# Mutating a minibinder against a SWIM-type domain protein

Target, a SWIM-type domain-containing protein from Emiliania huxleyi: MADLYILDTLPDQQAAELVPSLAQGVCDDIAATGSASDRHWKLLAFLCPEALQGAAEIVDHRTVQRVVAQESRRVFHLVSASSGSKRAHPHVCLPSFCTCASYCHKVATRPDALACKHGLAVLLAEALGRTQSAEHSDVAWANSLSHHLQLAMIDHGSH

Starting binder, a helical design of 78 residues: MSDERVREAERRADRAERELAKLFRSYADGDGPSVKREIIDVLYDLLDVIADEDRGAEFERYLRRIRRLLRSVAAEQR

Backbone model:
Amino acid sequence: MADLYILDTLPDQQAAELVPSLAQGVCDDIAATGSASDRHWKLLAFLCPEALQGAAEIVDHRTVQRVVAQESRRVFHLVSASSGSKRAHPHVCLPSFCTCASYCHKVATRPDALACKHGLAVLLAEALGRTQSAEHSDVAWANSLSHHLQLAMIDHGSH
Amino acid sequence: MSDERVREAERRADRAERELAKLFRSYADGDGPSVKREIIDVLYDLLDVIADEDRGAEFERYLRRIRRLLRSVAAEQR
Repeated sequence: MADLYILDTLPDQQAAELVPSLAQGVCDDIAATGSASDRHWKLLAFLCPEALQGAAEIVDHRTVQRVVAQESRRVFHLVSASSGSKRAHPHVCLPSFCTCASYCHKVATRPDALACKHGLAVLLAEALGRTQSAEHSDVAWANSLSHHLQLAMIDHGSH
Repeated sequence: MSDERVREAERRADRAERELAKLFRSYADGDGPSVKREIIDVLYDLLDVIADEDRGAEFERYLRRIRRLLRSVAAEQR
């Protein structure tokens, strides 16, 4: 009993590693059946309560692009932040990184912010087969990644 | 509607919480890959037991308690 009360005061940053792993496990279940059931949505909403609705909207709008290097098979994702931005460039997502402001400010410092909506959208889009794929030579892939990182940082405001 | 039905649901939730605490500790002790599937399955079953039509303040307090338990397991991995 005393151990549980003491643990209520621990920093929440450590949960950031386990909960994304659990969310990936749910997305693996979705991929195995090809669709997301009510049980899947309930558990994802429990794990990622602030990110799920936005991620689902991104997946529904089909704005997750998977960019593949033909020879090395490396992958990065481009995710459009919203339909309302006129000059916004897509966010770049890597396995443990997103260029969005929410990732930079929330994931490192928030008790309940375990993934940004863009990272969750990548997991969901891959599990549901709803990515737009592009393939490039390895050199063109690296140039594209560098280019999109620079554009995403300009939109984010490099302060 | 029935007080006995509410008490039975509370007992099932209490049992599931204790099982989660054991699984989270086993995860922290280095058995992570082998227990991750069990954690997911217990969470599926726990969320099925919680009445969906009763998404009030008690439900939100219960969810916060489970999230705190999840955080404590991550901290113990140090």

The site is largely helical. Target Leu18, Leu22, Leu43 and Phe46 offer a nonpolar surface, with the charged target residues Asp29 and Arg39 alongside. The binder lays helix 2 across this site, while helix 1 reaches target Leu18 and helix 3 meets target Phe46.

All structures and outcomes here come from computer prediction, not laboratory measurement. Each trial mutates the best binder so far, called the parent, and is compared with it.

## Trial 1: Ile66Met

What happens when a flexible methionine replaces isoleucine in helix 3?

Result: Predicted binding is essentially unchanged, and the parent stays. Either side chain rests against target Phe46, which suggests some latitude in nonpolar shape here. The binder shifts, bringing its Ala51 against target Lys42.

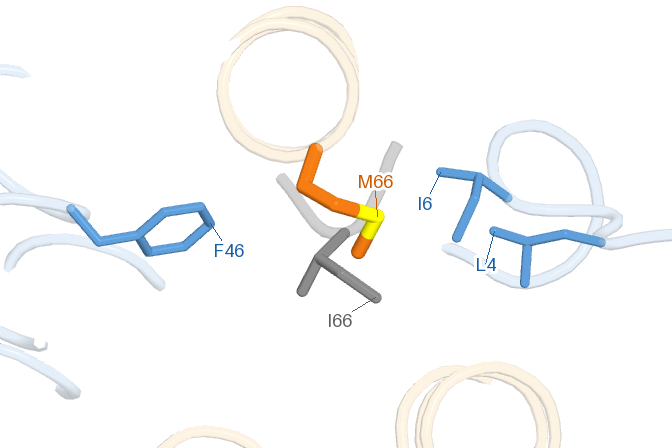
Ile66Met, with the old side chain in gray, the new one in orange and target Leu4, Ile6 and Phe46 in blue. These views use one predicted model apiece and draw its polar contacts as dashes; the description keeps to bonds found in a majority of the models.

## Trial 2: Arg67Lys

Does it matter which positive side chain occupies this helix 3 position?

Result: The variant ranks about level with the parent and is not kept. Arginine hydrogen-bonds to the backbone of target Phe46 and packs against target Phe46 and Pro49. Lysine retains only the Phe46 packing, while binder Arg71 reaches target Asp112 in a shifted pose. The hydrogen bond appears dispensable in this parent.

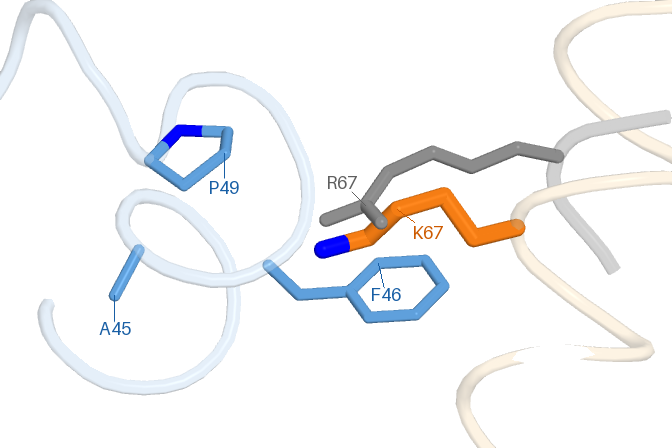
Arg67Lys beside target Ala45, Phe46 and Pro49.

## Trial 3: Leu70Val

How does a smaller nonpolar residue fare in helix 3?

Result: The mutation is computed to be neutral, so leucine remains. Leucine only grazes target Leu18, Val19 and Leu22, and valine, with the binder repositioned, grazes just Val19. There is probably little packing to lose at this stage.

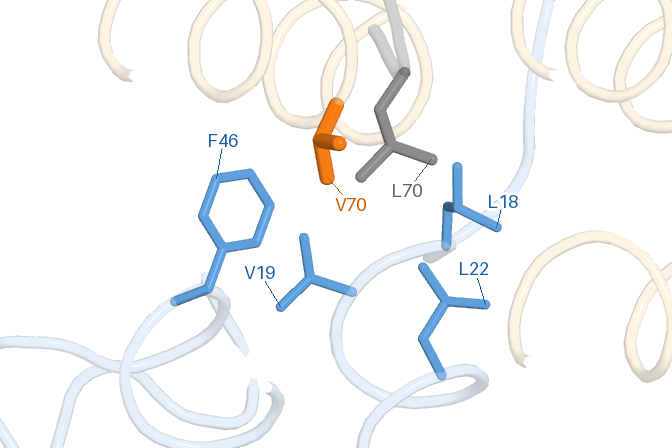
Leu70Val with target Leu18, Val19, Leu22 and Phe46.

## Trial 4: Lys36Asn and Asp48Phe

What follows when two charges in helix 2 give way to an amide and an aromatic ring?

Result: Predicted binding is weaker, and both mutations are dropped. Where Lys36 leans on target Ser21, Asn36 hydrogen-bonds to it and touches target Leu22. Phe48 trades a salt bridge with target Arg39 for packing against target Arg39 and Lys42. As the pose moves, binder Asp45 also loses its bridge to Arg39, and binder Tyr44 leaves target His40. Depriving that arginine of both acidic partners may be costly, but neither mutation is tested alone.

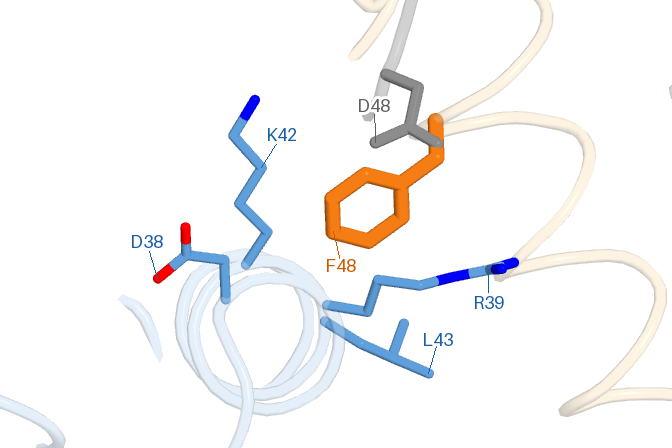
Asp48Phe among target Asp38, Arg39, Lys42 and Leu43.

## Trial 5: Asp48Glu

What if this helix 2 residue keeps its charge but grows by one carbon?

Result: The ranking hardly moves, and aspartate is retained. Its salt bridge with target Arg39 dwindles to a glancing contact with glutamate, so this bridge by itself does not seem essential.

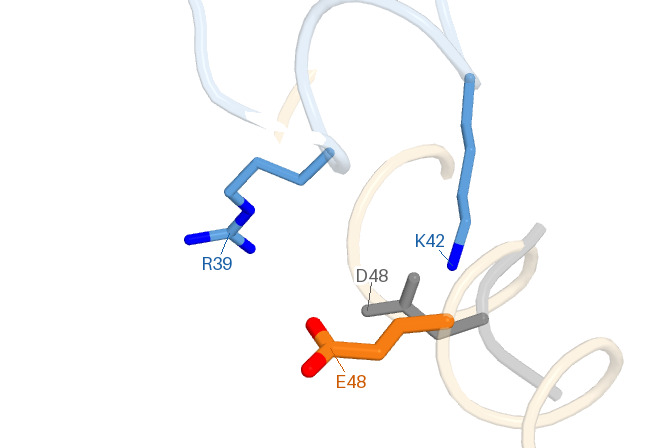
Asp48Glu near target Arg39 and Lys42.

## Trial 6: Lys36Ile and Ile40Leu

How does helix 2 respond when one side chain turns nonpolar and another changes its branching?

Result: The variant outperforms the parent in silico and replaces it. Ile36 keeps lysine's contact with target Ser21 and adds target Leu22, while Leu40 lies against target Leu22 and Gly25 as isoleucine does. Fuller nonpolar cover of Leu22 is a plausible reason, though the credit belongs to the pair.

The pose also adjusts. Binder Tyr27 gains a hydrogen bond to the backbone of target Gln14, and binder Gln77 meets target Ala15. Binder Asp45 and Leu47 lose their contacts with target Arg39 and Phe46, respectively.

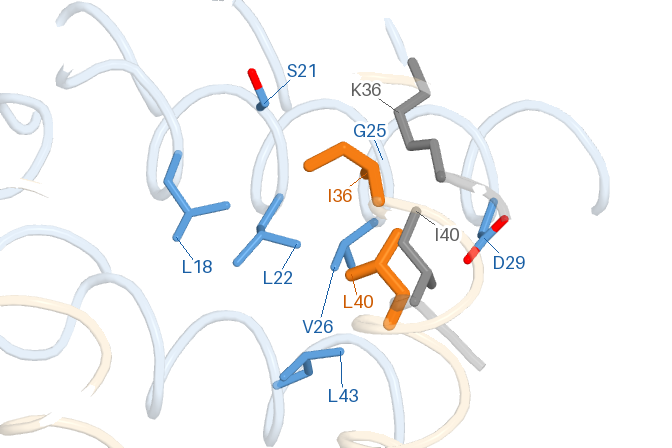
Lys36Ile and Ile40Leu with target residues including Ser21, Leu22 and Gly25.

## Trial 7: Leu40Ser and Arg71Asn

What do smaller, neutral polar residues do at these positions in helices 2 and 3?

Result: Predicted binding is greatly reduced, and the parent stands. Ser40 merely brushes target Leu22 and Leu43, giving up leucine's packing on target Leu22 and Gly25. Arg71 touches target Asp112 and lies near the like charge of target Arg110, whereas Asn71 skims target Pro111 and Leu114. The binder shifts, picking up target Leu7, Leu10 and Pro49 but losing the hydrogen bond from its Tyr44 to target Asp29. Lost nonpolar packing at position 40 is a likely contributor, although the two effects cannot be separated.

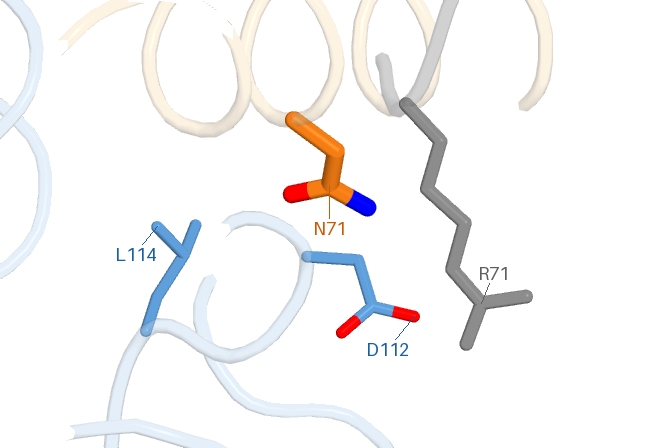
Arg71Asn beside target Asp112 and Leu114.

## Trial 8: Gly30Tyr

What comes of putting an aromatic ring in a binder loop?

Result: This variant ranks worse and is set aside. Neither residue contacts the target consistently. Elsewhere, binder Tyr27 and Gln77 lose their links to target Gln14 and Ala15, binder Arg71 moves away from target Arg110, and binder Phe24 gains target Leu18. These contacts give no clear explanation; the loop may need glycine's backbone freedom.

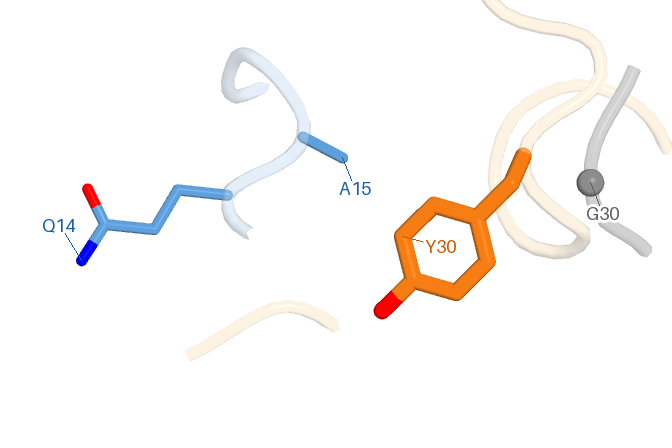
Gly30Tyr with target Gln14 and Ala15.

## Trial 9: Tyr27Phe

What is the effect of removing a hydroxyl from this ring in helix 1?

Result: Predicted binding is stronger, and Phe27 joins Ile36 and Leu40 in the new parent. Tyrosine hydrogen-bonds to the backbone of target Gln14 and touches target Leu18. Phenylalanine forgoes the bond and lies along target Ala16, Glu17 and Leu18. Binder Phe24 also meets Leu18, while binder Arg71 leaves target Arg110 and binder Gln77 leaves target Ala15. Broader ring packing seems to be worth more here than the hydrogen bond.

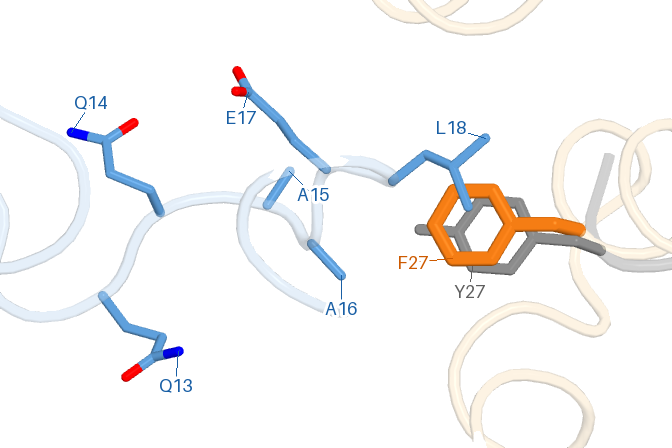
Tyr27Phe alongside target residues Gln13 through Leu18.

## Trial 10: Leu70Phe

How does a larger nonpolar residue fare at this helix 3 position?

Result: The mutation is computed to be strongly unfavorable and is discarded. Phenylalanine keeps leucine's contacts with target Leu18 and Val19 and adds target Leu22. However, the binder moves: its Phe27 exchanges target Glu17 for Gln14, and its Val73 loses target Leu18. Since the smaller valine is tolerated in the starting design, the ring's bulk may be displacing neighboring contacts.

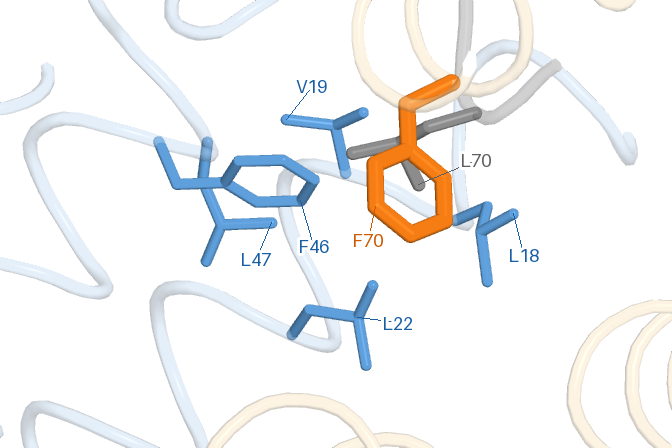
Leu70Phe with target Leu18, Val19, Leu22, Phe46 and Leu47, the old binder superimposed on the new pose.

## Trial 11: Phe27Lys

What happens when a flexible, charged chain replaces the helix 1 ring?

Result: Lysine underperforms in silico, so phenylalanine stays. Lys27 still touches target Leu18 and hydrogen-bonds to the backbone of target Gln14, but packing on target Ala16 and Glu17 disappears. Binder Gln77 gains a hydrogen bond to the backbone of target Leu18. As with tyrosine, polar bonding appears to be a poor substitute for phenylalanine's fit.

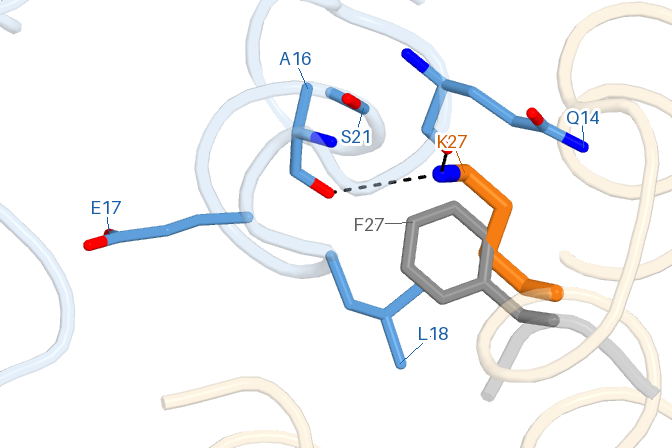
Phe27Lys near target Gln14, Ala16, Glu17, Leu18 and Ser21.

## Trial 12: Asp31Pro and Leu70Phe

How does a proline at the start of helix 2 combine with phenylalanine in helix 3?

Result: The pair ranks far worse and is not carried forward. Asp31 has no lasting target contact, and Pro31 only grazes target Leu18. In a shifted pose, Phe70 keeps target Leu18, loses Val19 and reaches target Leu22, Phe46 and Leu47. Binder Phe24 parts from target Leu18, binder Phe27 from target Glu17, and binder Arg67 loses its hydrogen bond to target Phe46. Leu70Phe is damaging alone, so proline's share cannot be read from this trial.

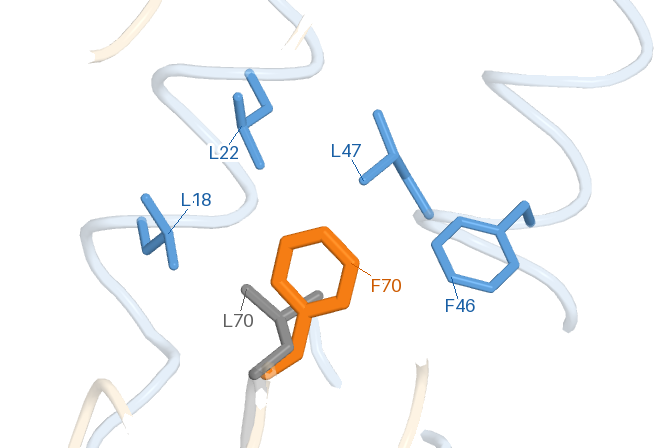
Leu70Phe with target Leu18, Leu22, Phe46 and Leu47, the old binder overlaid on the new pose.

## Trial 13: Arg67Lys and Leu70Phe

What do these two helix 3 mutations do together?

Result: Predicted binding is much weaker, and the parent is retained. Lys67 makes no consistent contact, forfeiting arginine's hydrogen bond and packing with target Phe46. Phe70 meets target Ala15 and Leu18 instead of Leu18 and Val19. With the binder displaced, its Val73 loses target Leu18 and its Arg71 gains target Asp112. The single mutations point to Phe70 as the likelier cause, though Arg67Lys was tested alone in an earlier parent.

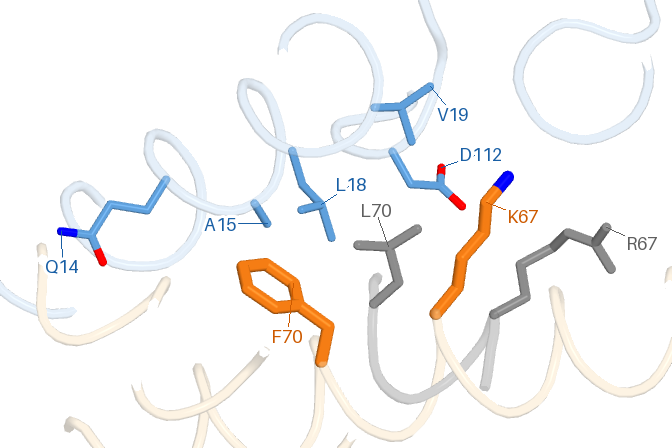
Arg67Lys and Leu70Phe with target Gln14, Ala15, Leu18, Val19 and Asp112, the old binder superimposed on the new pose.

## Trial 14: Ile39Arg and Leu43Ile

What follows from adding a charge and altering a branch in the middle of helix 2?

Result: The variant underperforms badly in silico and is dropped. In the parent, Ile39 rests on target Leu22, and binder Leu43 sits against target Leu43 and Phe46. The variant cannot be placed reliably on the target, so its contacts are unknown. Burying a charge against nonpolar residues could be costly, but the new branching may matter too.

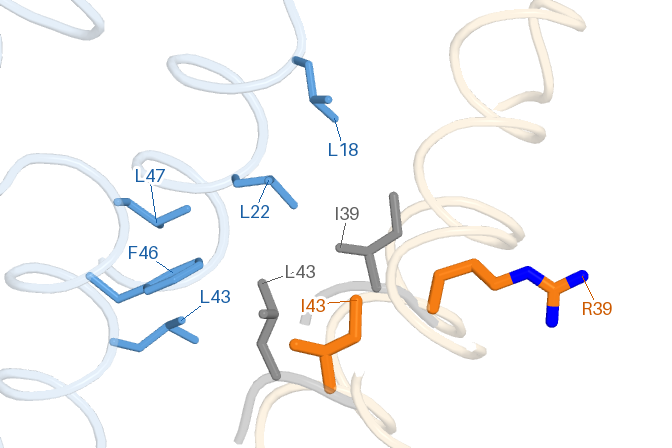
Ile39Arg and Leu43Ile with target Leu18, Leu22, Leu43, Phe46 and Leu47, the variant overlaid on the parent's pose.

## Trial 15: Ile39Leu and Leu63Phe

What if mutations in helices 2 and 3 change shape while staying nonpolar?

Result: Predicted binding is reduced, and neither is kept. Position 39 still contacts target Leu22, and position 63 still contacts target Phe46. Binder Leu70 gains target Phe46 but loses target Val19. The contacts do not clearly explain the decline or identify which mutation causes it.

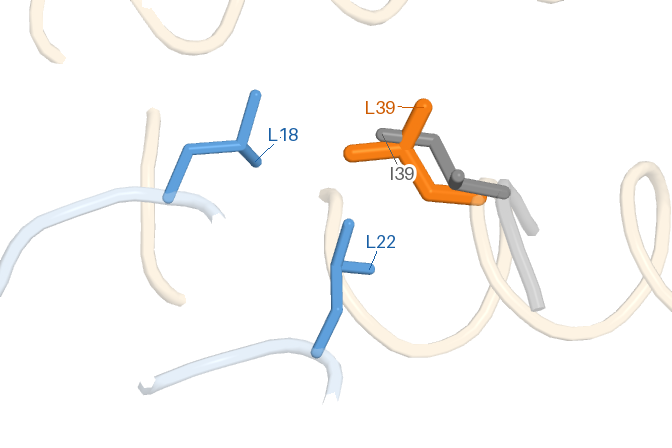
Ile39Leu beside target Leu18 and Leu22.

## Trial 16: Ala51Asp

How does an additional acidic residue in helix 2 affect the design?

Result: The two designs rank about equally, and alanine stays. Alanine scarcely reaches target Lys42, whereas aspartate packs against it and forms a salt bridge. Binder Arg71 also meets target Asp112. The attraction may only just repay the cost of stripping water from the charges.

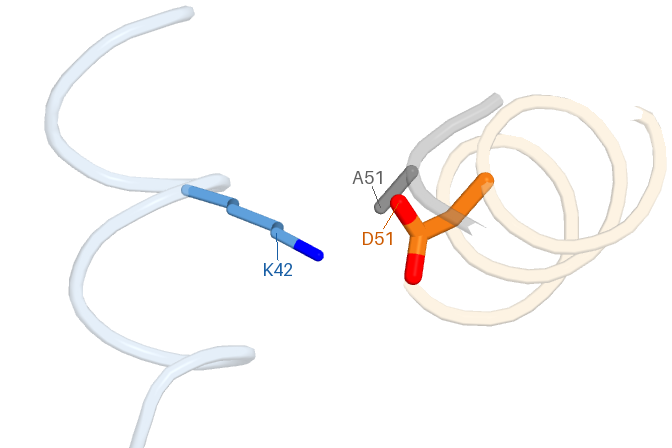
Ala51Asp next to target Lys42.

## Trial 17: Phe27Asp and Leu70Pro

What happens with an acid in helix 1 and a proline within helix 3?

Result: The combination is computed to be highly unfavorable and is rejected. Asp27 loses the ring's packing on target Ala16, Glu17 and Leu18. Pro70 touches target Ala15 and Ala16 instead of Leu18 and Val19. The binder shifts toward target Leu4 and Asp8, its Leu43 and Ile66 leaving target Phe46 and its Val73 leaving target Leu18. Both the missing ring and proline's tendency to disrupt helices could contribute.

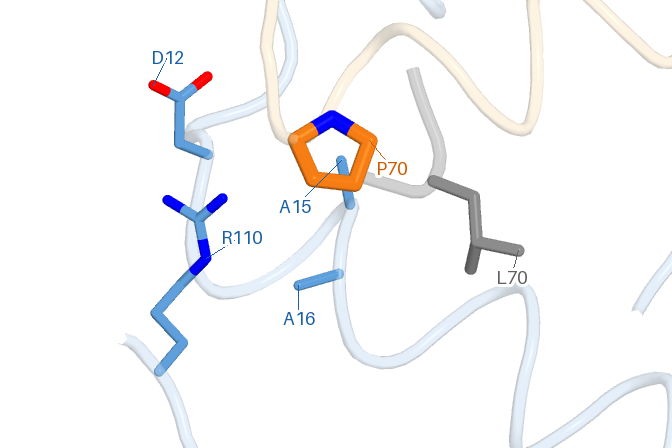
Leu70Pro with target Asp12, Ala15, Ala16 and Arg110, the old binder superimposed on the new pose.

## Trial 18: Asp31Pro

What does proline do by itself at the start of helix 2?

Result: It ranks far worse, leaving the parent in place. Unlike aspartate, proline packs against target Leu18, but binder Phe24 loses that same residue and binder Phe27 loses target Glu17. Both losses also occur in trial 12, suggesting that proline disturbs how the neighboring loop positions helix 1.

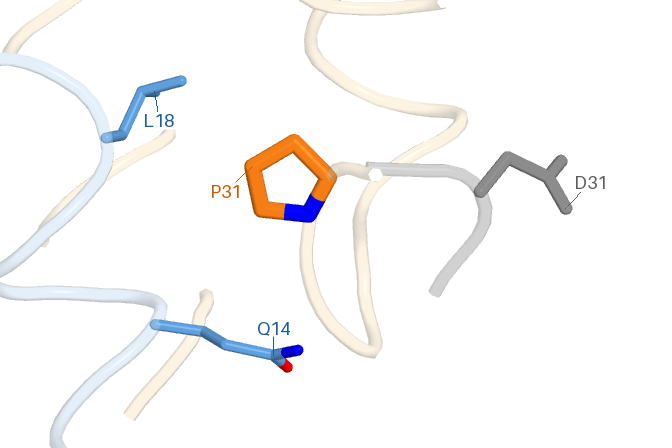
Asp31Pro with target Gln14 and Leu18, the old binder overlaid on the new pose.

## The best design

The best design comes from trial 9 and carries Tyr27Phe, Lys36Ile and Ile40Leu. It ranks far better than the start, and its interface is predicted with confidence.

Final sequence: MSDERVREAERRADRAERELAKLFRSFADGDGPSVIREILDVLYDLLDVIADEDRGAEFERYLRRIRRLLRSVAAEQR

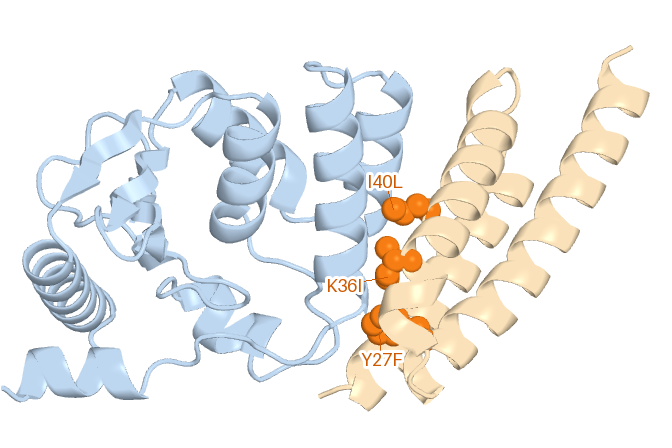
The final complex, with the target in pale blue, the binder in pale orange and the side chains changed by Tyr27Phe, Lys36Ile and Ile40Leu as orange spheres.

## What this target wants from a binder

The predictions favor a closely fitted nonpolar face. In helix 1, phenylalanine is preferred over tyrosine or lysine at position 27, where it lies along target Ala16 to Leu18 with binder Phe24 nearby. In helix 2, the aliphatic Ile36, Ile39 and Leu40 cover target Leu22, and binder Leu43 meets target Leu43 and Phe46. In helix 3, Leu63, Ile66 and Arg67 gather around target Phe46, while Leu70 and Val73 contact target Leu18. Position 70 appears best served by a modest aliphatic side chain.

Polar contacts accompany this core: binder Arg37 and Tyr44 engage target Asp29, and binder Asp48 pairs with target Arg39. Yet losing the salt bridge at binder position 48, or adding one at 51, leaves predicted binding about the same.

The predictions disfavor phenylalanine at binder position 70, tyrosine at 30 and proline at 31. Serine at 40, arginine at 39, aspartate at 27 and proline at 70 are also suspect, though each is seen only alongside another mutation. Overall, they favor added nonpolar contact around target Leu18 and Leu22, provided the surrounding packing is largely preserved.